# Fitting a minibinder to a TIGR02646 family protein

How do you bind a surface that mixes oily side chains with charges of both signs? This site on a TIGR02646 family protein from Pseudomonadota sets leucine, proline and valine beside strands carrying arginines and glutamates. Burying nonpolar surface is generally favorable, while covering a charge strips away water that a polar partner must replace.

Target sequence: MLSQLVKEQAGLCAYTLKQIVHRDGKWQAHIEHILPRSQHDADSSVSWTNLLACVPQPGGACEYGAVRKSAYDPAQNPFVSPTMRGLAVHFRFRENGEIEGLTPEAVDTSAPGVLNLNHIALVNDRGAKILSALGRRPSAAAARRRAEELRKPDRSGNMEPYCEAVAQVLEVYAIRLERKAARIGGAKRR

Starting binder, 65 residues: MKILSEEAIKEKERIYYKYKEDLKKAKTEKEKKQVFLNYLIAREKFKKENGGDPQGEAAEYLAEN

The two are predicted to dock like this:
Amino acid sequence: MLSQLVKEQAGLCAYTLKQIVHRDGKWQAHIEHILPRSQHDADSSVSWTNLLACVPQPGGACEYGAVRKSAYDPAQNPFVSPTMRGLAVHFRFRENGEIEGLTPEAVDTSAPGVLNLNHIALVNDRGAKILSALGRRPSAAAARRRAEELRKPDRSGNMEPYCEAVAQVLEVYAIRLERKAARIGGAKRR
Amino acid sequence: MKILSEEAIKEKERIYYKYKEDLKKAKTEKEKKQVFLNYLIAREKFKKENGGDPQGEAAEYLAEN
């Protein structure tokens, strides 16, 4: 069950996009219930659409992600799952590694009392990946190609940690370069 | 990105909690949308005042509205 979830998630934690490491024959992740078991019947709690693989391993302490969410119940409270499908619509990643909600439910989802997605450890990790990508000083075209690559699994079915954060920042960087070039070339569409 | 001072971190949190307080007072969907817009504007102002890069969310919001 956990191995299949990890494979479907391209090796990434569903809420944080941290890499899920396999060490000593065990995934360093647990099965997360979107609708918490303590507040829902057995049928809802075991539905495949309600299950995610999230860091850390079972019983691990963590100040963010699934452990922080705990008994917070999306059936009764605002929530937008920050899985890959929803990220671009509901969240903006900043160059400094912060994540910001673009919708009211996304603002609440990322807040300290829910997923705490701007915990300093996550901000620093995302920021480091972003800094590495921007430090290459790519052309607009190269940045767009890299963003596309980041959104697809590699040959092993894995994606890079924090892939959407890096991809979004690269796209904004490319747009800024393109806008500068378009000013030299004439009128812009308004 | 700039390292935020302790005072700036508290101001960022104050902006969020003021938004939550104002949202509790909103009665209609139109009022709730206005409260959220006010939050986005305050968030943008915070970034400008604290050396943040407003690239993306503020410009995208204005382009869509």
């Amino acid at each position: 069950m956990l191995s299949q979830l990890v494979k479907e998630q391209a090796g990434l934690c569903a809420y944080t996009l941290k890499q899920i490491v396999h060490r000593d024959g065990k995934w360093q992740a647990h099965i997360e219930h979107i609708l918490p078991r303590s507040q829902h019947d057995a049928d809802s709690s075991v539905s495949w659409t309600n299950l995610l693989a999230c860091v850390p391993q079972p019983g691990g302490a963590c100040e963010y992600g699934a452990v922080r969410k705990s008994a917070y119940d999306p059936a009764q409270n605002p929530f937008v799952s920050p899985t890959m499908r929803g990220l671009a619509v509901h969240f903006r990643f900043r160059e400094n590694g912060e994540i910001e909600g673009l919708t009211p439910e996304a603002v609440d989802t990322s807040a300290p009392g829910v997923l705490n997605l701007n915990h300093i450890a996550l901000v620093n990790d995302r920021g480091a990946k972003i800094l590495s990508a921007l430090g290459r000083r790519p052309s607009a075209a190269a940045a767009r190609r890299r963003a596309e690559e980041l959104r697809k699994p590699d040959r092993s079915g894995n994606m890079e940690p924090y892939c959407e954060a890096v991809a979004q920042v690269l796209e904004v960087y490319a747009i800024r370069l393109e806008r500068k070039a378009a000013r030299i070339g004439g009128a812009k569409r308004r | 990105m700039k390292i935020l001072s302790e005072e700036a971190i508290k101001e960022k949190e104050r902006i969020y909690y003021k938004y939550k307080e104002d949202l509790k007072k909103a009665k209609t969907e139109k009022e709730k949308k206005q409260v959220f817009l006010n939050y986005l504007i305050a968030r943008e102002k915070f970034k400008k005042e604290n050396g943040g890069d407003p690239q993306g969310e503020a410009a995208e919001y204005l382009a869509e509205n």

Every structure and binding outcome here is a computed prediction, with no experiment behind it.

The binder begins with three helices. On the first, Y16 lies against target V107 and A111, while K12 and K20 pair with target E98 and D108. On the second, F36 and Y39 meet the nonpolar patch, and R43 and K47 pair with target E100. Each design is compared with the parent, the best design up to that point.

## Design 1: F36K

Problem: True or false: is F36K predicted to weaken binding?

Solution: True, and severely, so the parent stays. In helix 2, F36 rests against target L102, T103, P104 and V107. With lysine there, no reliable binding arrangement emerges. Replacing an aromatic ring with a charge probably leaves this largely nonpolar patch without a suitable partner.

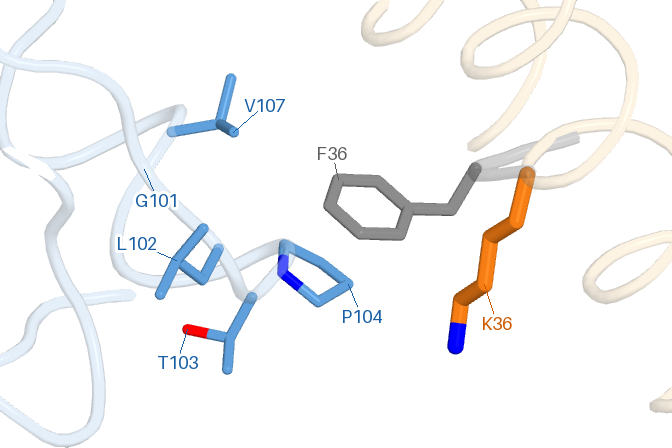
F36K laid onto the parent's pose near target L102, P104 and V107, with the old side chain gray, the new one orange and target residues blue. Only one of the repeated predictions is pictured each time, with dashes for its possible hydrogen bonds; the text goes by what most predictions agree on, which may be fewer bonds.

## Design 2: K47Y

Problem: What binding outcome is expected for K47Y relative to the parent?

Solution: Likely much improved, and this becomes the parent. K47, in helix 2, forms a salt bridge with target E100 but sits near the positive target R94. Tyrosine lies against both and hydrogen-bonds to that glutamate, plausibly keeping a polar link without the repulsion. Elsewhere, K2 gains a backbone hydrogen bond to target N96, L4 meets target E98 and K12 pairs with target E100, though Y16 loses its hydrogen bond to target D108.

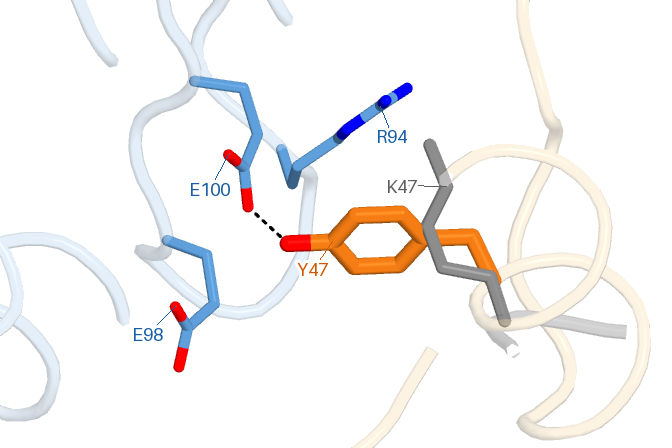
K47Y beside target R94, E98 and E100.

## Design 3: I9K

Problem: Would the I9K variant lose its grip on the target?

Solution: Yes, its predicted grip loosens greatly, and I9 is kept. This helix 1 residue has no consistent target contact, yet the variant cannot be placed with confidence. The contacts don't explain it, though isoleucine may support the binder's own fold.

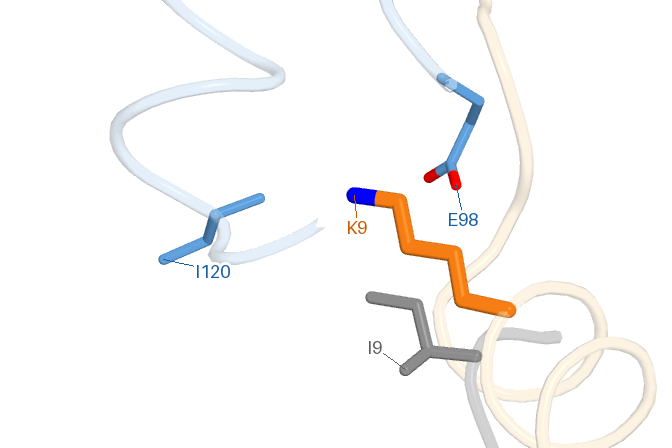
I9K laid onto the parent's pose, with target E98 and I120.

## Design 4: K12Y and E57Q

Problem: Do K12Y and E57Q strengthen or weaken the complex?

Solution: They weaken the modelled complex sharply, and neither is kept. In helix 1, position 12 trades salt bridges with target E98 and E100 for contact with target N118. In helix 3, position 57 gives up a salt bridge with target R94 and contact with target L102, meeting target R92 instead. The binder also shifts. Lost charge pairing is a plausible cause, but the two substitutions can't be judged separately.

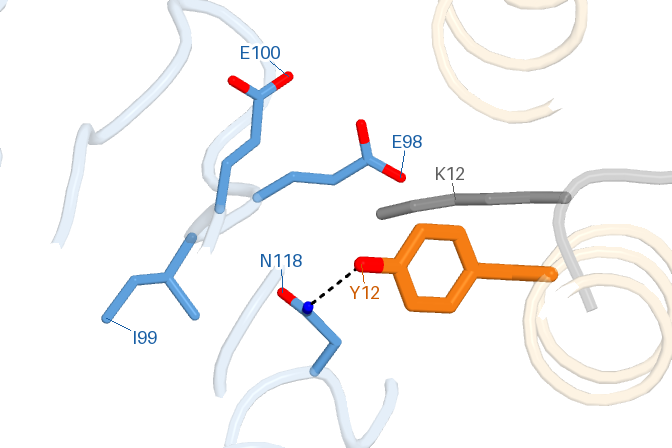
K12Y among target E98, E100 and N118.

## Design 5: G52M

Problem: True or false: does G52M make a weaker binder?

Solution: False; predicted binding hardly moves, and the parent stands. The loop glycine has no lasting target contact, whereas methionine reaches target E95 and N96, and binder M1 picks up target G127. Extra contact need not bring extra benefit, perhaps because this oily side chain lands on polar neighbors.

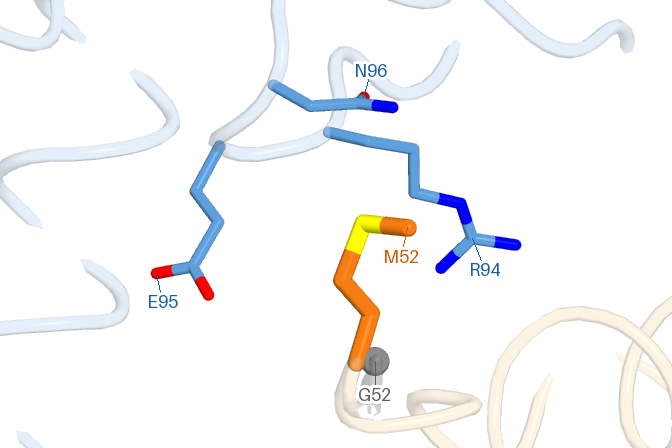
G52M near target R94, E95 and N96.

## Design 6: F36V and Y39V

Problem: How are F36V and Y39V together expected to compare with the parent?

Solution: Binding is likely much impaired, so both aromatics stay. In the parent, these helix 2 rings share target V107, and F36 also covers target L102, T103 and P104. The variant finds no dependable pose. Valine is nonpolar but may be too short, and it is less comfortable in a helix.

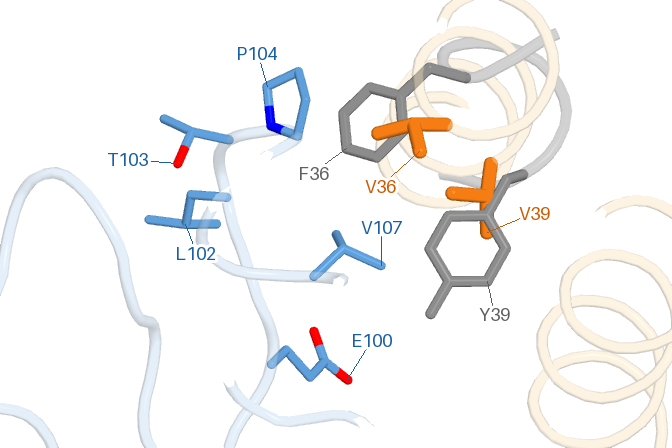
F36V and Y39V facing target L102, P104 and V107.

## Design 7: R43K

Problem: If the R43K variant were made, would its grip slip?

Solution: Yes, it is predicted to loosen, and arginine stays. From helix 2, R43 lies against target E100, forms a salt bridge with it and hydrogen-bonds to the backbone of target G101. Lysine keeps only the salt bridge. Although it avoids arginine's close approach to the positive target R94, the broad, hydrogen-bonding guanidinium group seems to be worth more.

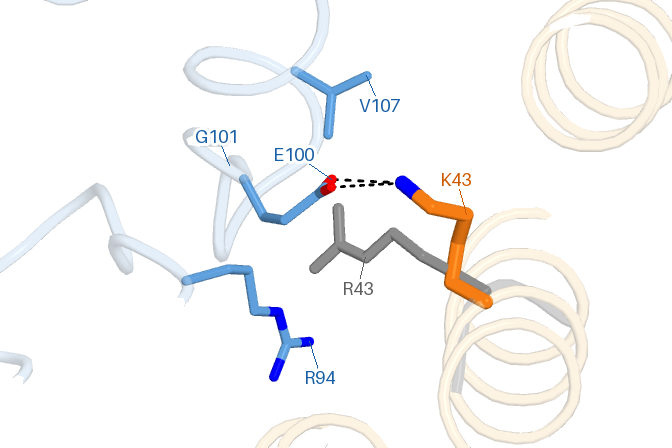
R43K with target R94, E100 and G101.

## Design 8: Y61S

Problem: Does Y61S make the complex stronger or weaker?

Solution: Far weaker in the prediction, so it is dropped. Y61, in helix 3, only grazes target L102 and P104, and serine makes no persistent contact. The binder repositions: E44 gains salt bridges with target R92 and R94, while K12 loses its bridge to target E100 and E57 its bridge to target R94. The ring may help hold the binder's shape or orientation.

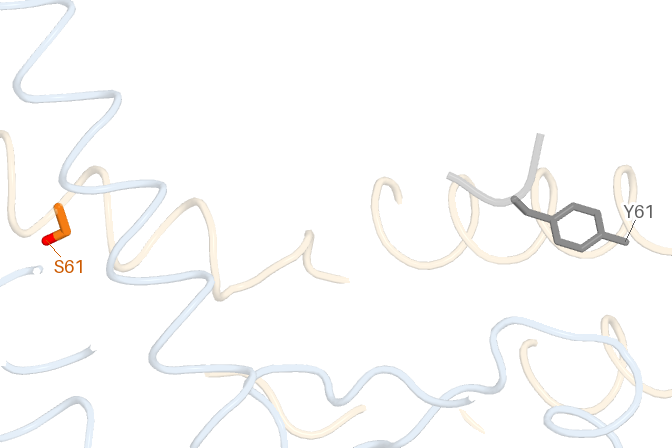
Y61S with the parent laid onto the new pose and no target residue near enough to draw.

## Design 9: L4H

Problem: True or false: does L4H lower predicted affinity?

Solution: True, and the parent is unchanged. L4, in the opening loop, leans on target E98. Histidine instead meets target I120 and V123, and K2 loses its backbone hydrogen bond to target N96. New contacts elsewhere, including E13 against target P112, apparently fail to offset the disturbed loop.

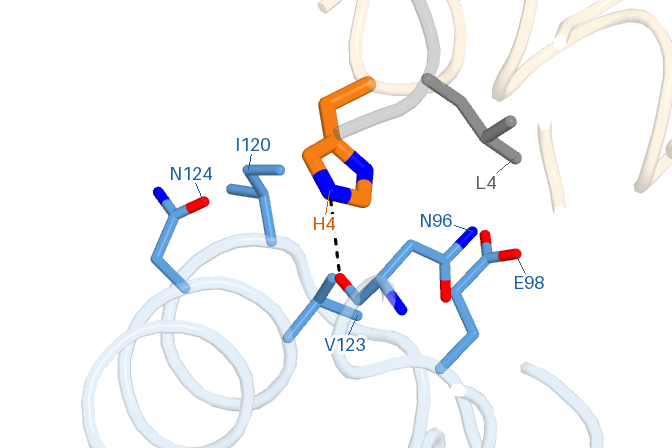
L4H with target N96, E98, I120 and V123.

## Design 10: K12Q and K20N

Problem: What should we expect from K12Q with K20N?

Solution: Binding is likely far poorer, and both lysines remain. Q12 hydrogen-bonds to target E98 and N118 in place of salt bridges to target E98 and E100, while N20 loses hold of target D108. The pose changes, and R43 loses its bond to target G101. Neutral amides on helix 1 seem a poor exchange opposite these acids, though either substitution could dominate.

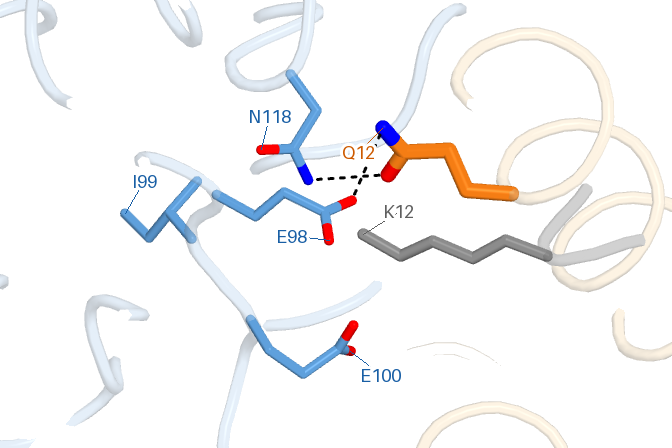
K12Q near target E98, E100 and N118.

## Design 11: L4Y

Problem: Would L4Y loosen the binder's hold?

Solution: Yes, the computed hold is looser, so leucine stays. Tyrosine keeps contact with target E98 and adds hydrogen bonds to it and to target N96. However, D53 now sits near the like-charged target E95, and K2 again loses its backbone bond to target N96. Both replacements for L4 share that loss, suggesting that leucine helps position the loop.

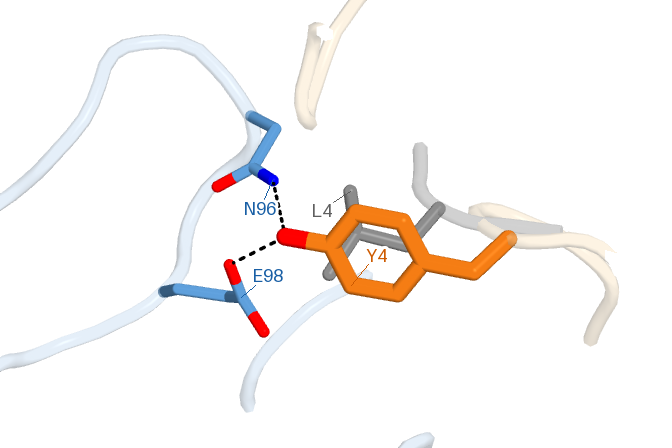
L4Y beside target N96 and E98.

## Design 12: Y19V

Problem: Does Y19V strengthen or weaken the complex?

Solution: It is predicted to weaken it greatly and is discarded. Y19, in helix 1, only brushes target P104 and V107, yet valine leaves the binder with no convincing placement. Such light contact doesn't account for the loss; the ring might brace neighboring interface residues.

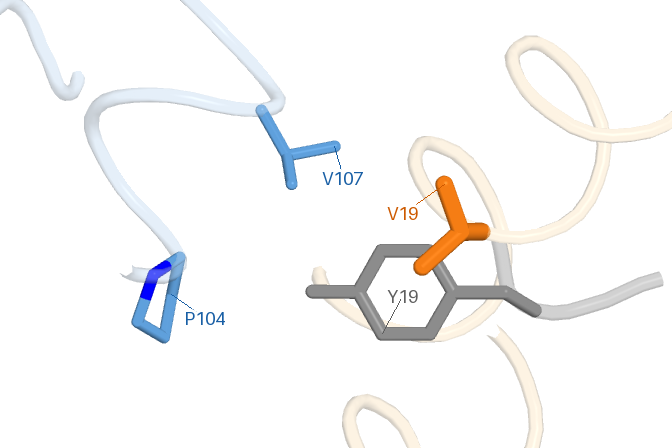
Y19V opposite target P104 and V107.

## Design 13: D53E and E57Y

Problem: True or false: do D53E and E57Y make a weaker binder?

Solution: False, predicted binding is stronger, and both join K47Y in the new parent. Loop residue 53 exchanges its salt bridge with target R176 for a backbone hydrogen bond to target R94. Position 57 loses its salt bridge with target R94, but the tyrosine spreads across target R92, E100 and L102. Y16 regains its bond to target D108, Y47 switches its hydrogen bond to target E98, and K12 lets go of target E100. Broader packing may outweigh the lost charge pairs, though neither substitution is tested alone.

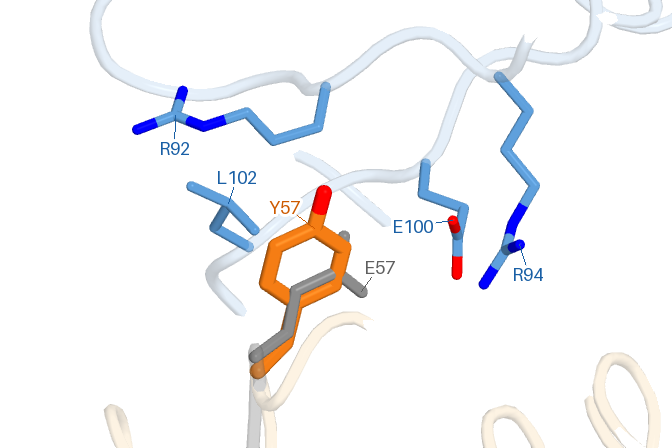
E57Y with target R92, R94, E100 and L102.

## Design 14: L40M

Problem: How is L40M expected to bind relative to the parent?

Solution: Likely worse, so L40 remains. This helix 2 leucine skims target G101, and methionine just as lightly skims target L102. The contacts offer little explanation, although a more flexible side chain might pack less neatly within the binder.

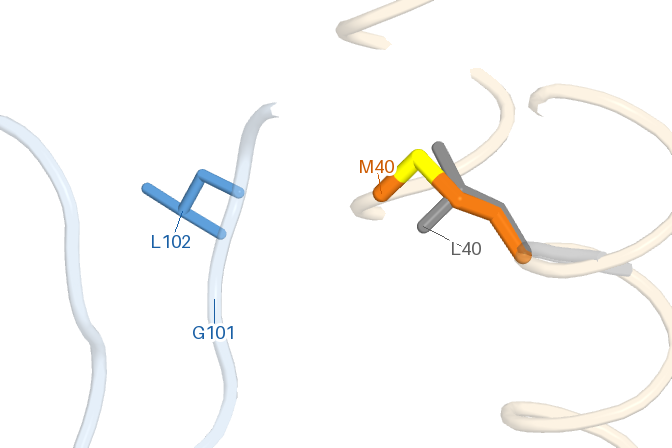
L40M near target G101 and L102.

## Design 15: K20H and F36W

Problem: Would a variant with K20H and F36W lose grip?

Solution: Yes, the modelled grip slackens considerably, and the pair is dropped. H20 has a hydrogen bond to target D108 where lysine has a salt bridge. W36 covers the same target residues as phenylalanine, while Y57 loses contact with target E100. Weaker charge pairing, the bulkier ring or both could be responsible.

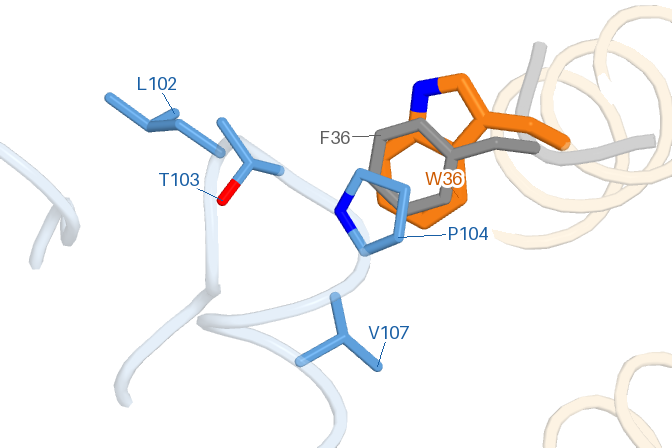
F36W against target L102, T103, P104 and V107.

## Design 16: Y16R and G52E

Problem: Is the complex stronger or weaker with Y16R and G52E?

Solution: Much weaker, as computed, and neither carries forward. R16 still touches target V107 but lacks tyrosine's contact with target A111 and hydrogen bond to target D108. E52 forms a salt bridge with target R94, which glycine hardly reaches, yet E53 loses its backbone bond to that arginine and Y57 leaves target E100. The new charge pair apparently cannot cover these losses.

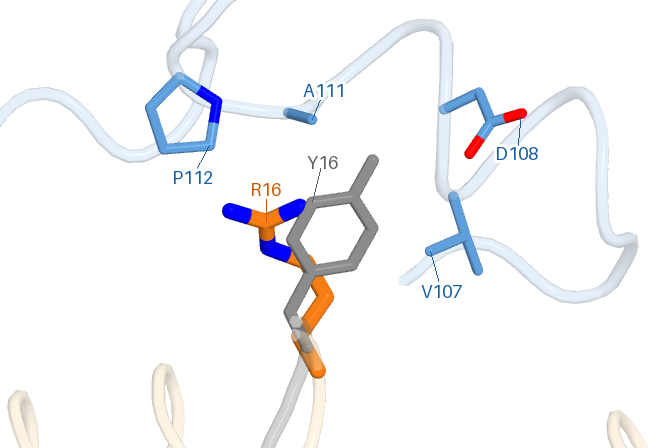
Y16R near target V107, D108 and A111.

## Design 17: I3F and R43M

Problem: True or false: are I3F and R43M expected to weaken binding?

Solution: True, by a wide margin, and the parent stands. In the opening loop, F3 settles against target N96 and V123, which isoleucine only brushes. M43 loses arginine's links to target E100 and G101. That loss is a reasonable suspect given R43K, but the effect of I3F alone is unknown.

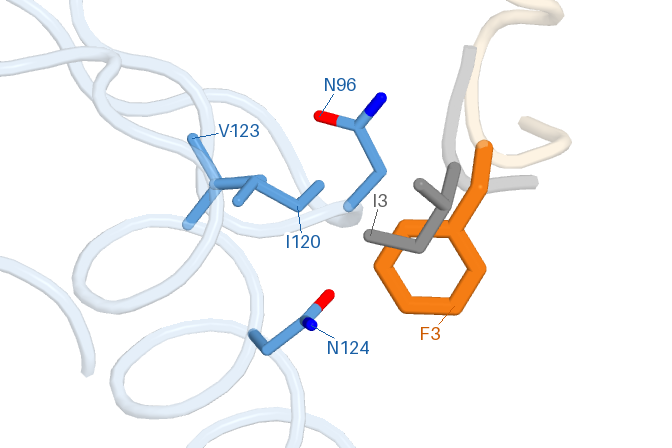
I3F with target N96, I120, V123 and N124.

## The best design

Design 13, carrying K47Y, D53E and E57Y, is best overall. Its interface is confidently modelled, and it is predicted to bind far better than the starting binder.

Final sequence: MKILSEEAIKEKERIYYKYKEDLKKAKTEKEKKQVFLNYLIAREKFYKENGGEPQGYAAEYLAEN

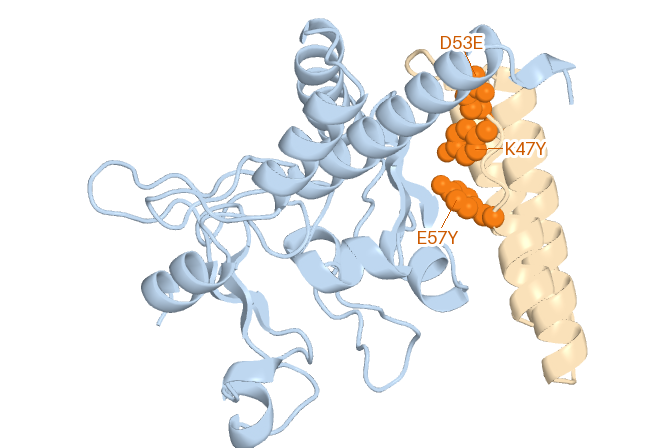
The final complex, with the target pale blue, the binder pale orange and the side chains from K47Y, D53E and E57Y as orange spheres.

## What this target wants

The predictions favor aromatic cover around target L102, P104, V107 and A111, supplied by binder Y16, F36 and Y39. They also favor positive partners for the target's acids: K12 for target E98, K20 for target D108, and R43, which engages both target E100 and the backbone of target G101. Of these binder positions, only 36 and 43 are tested individually.

Where the target's opposite charges crowd together, at R92, R94 and E100, tyrosine appears well suited. The evidence is direct at binder position 47, while Y57 is favored in combination with E53.

Avoid lysine at binder position 36, and preserve L4 along with the backbone bond from K2 to target N96. Be cautious with binder I9, Y19, L40 and Y61 too: they make little or no target contact, yet the substitution tried at each lowers predicted binding.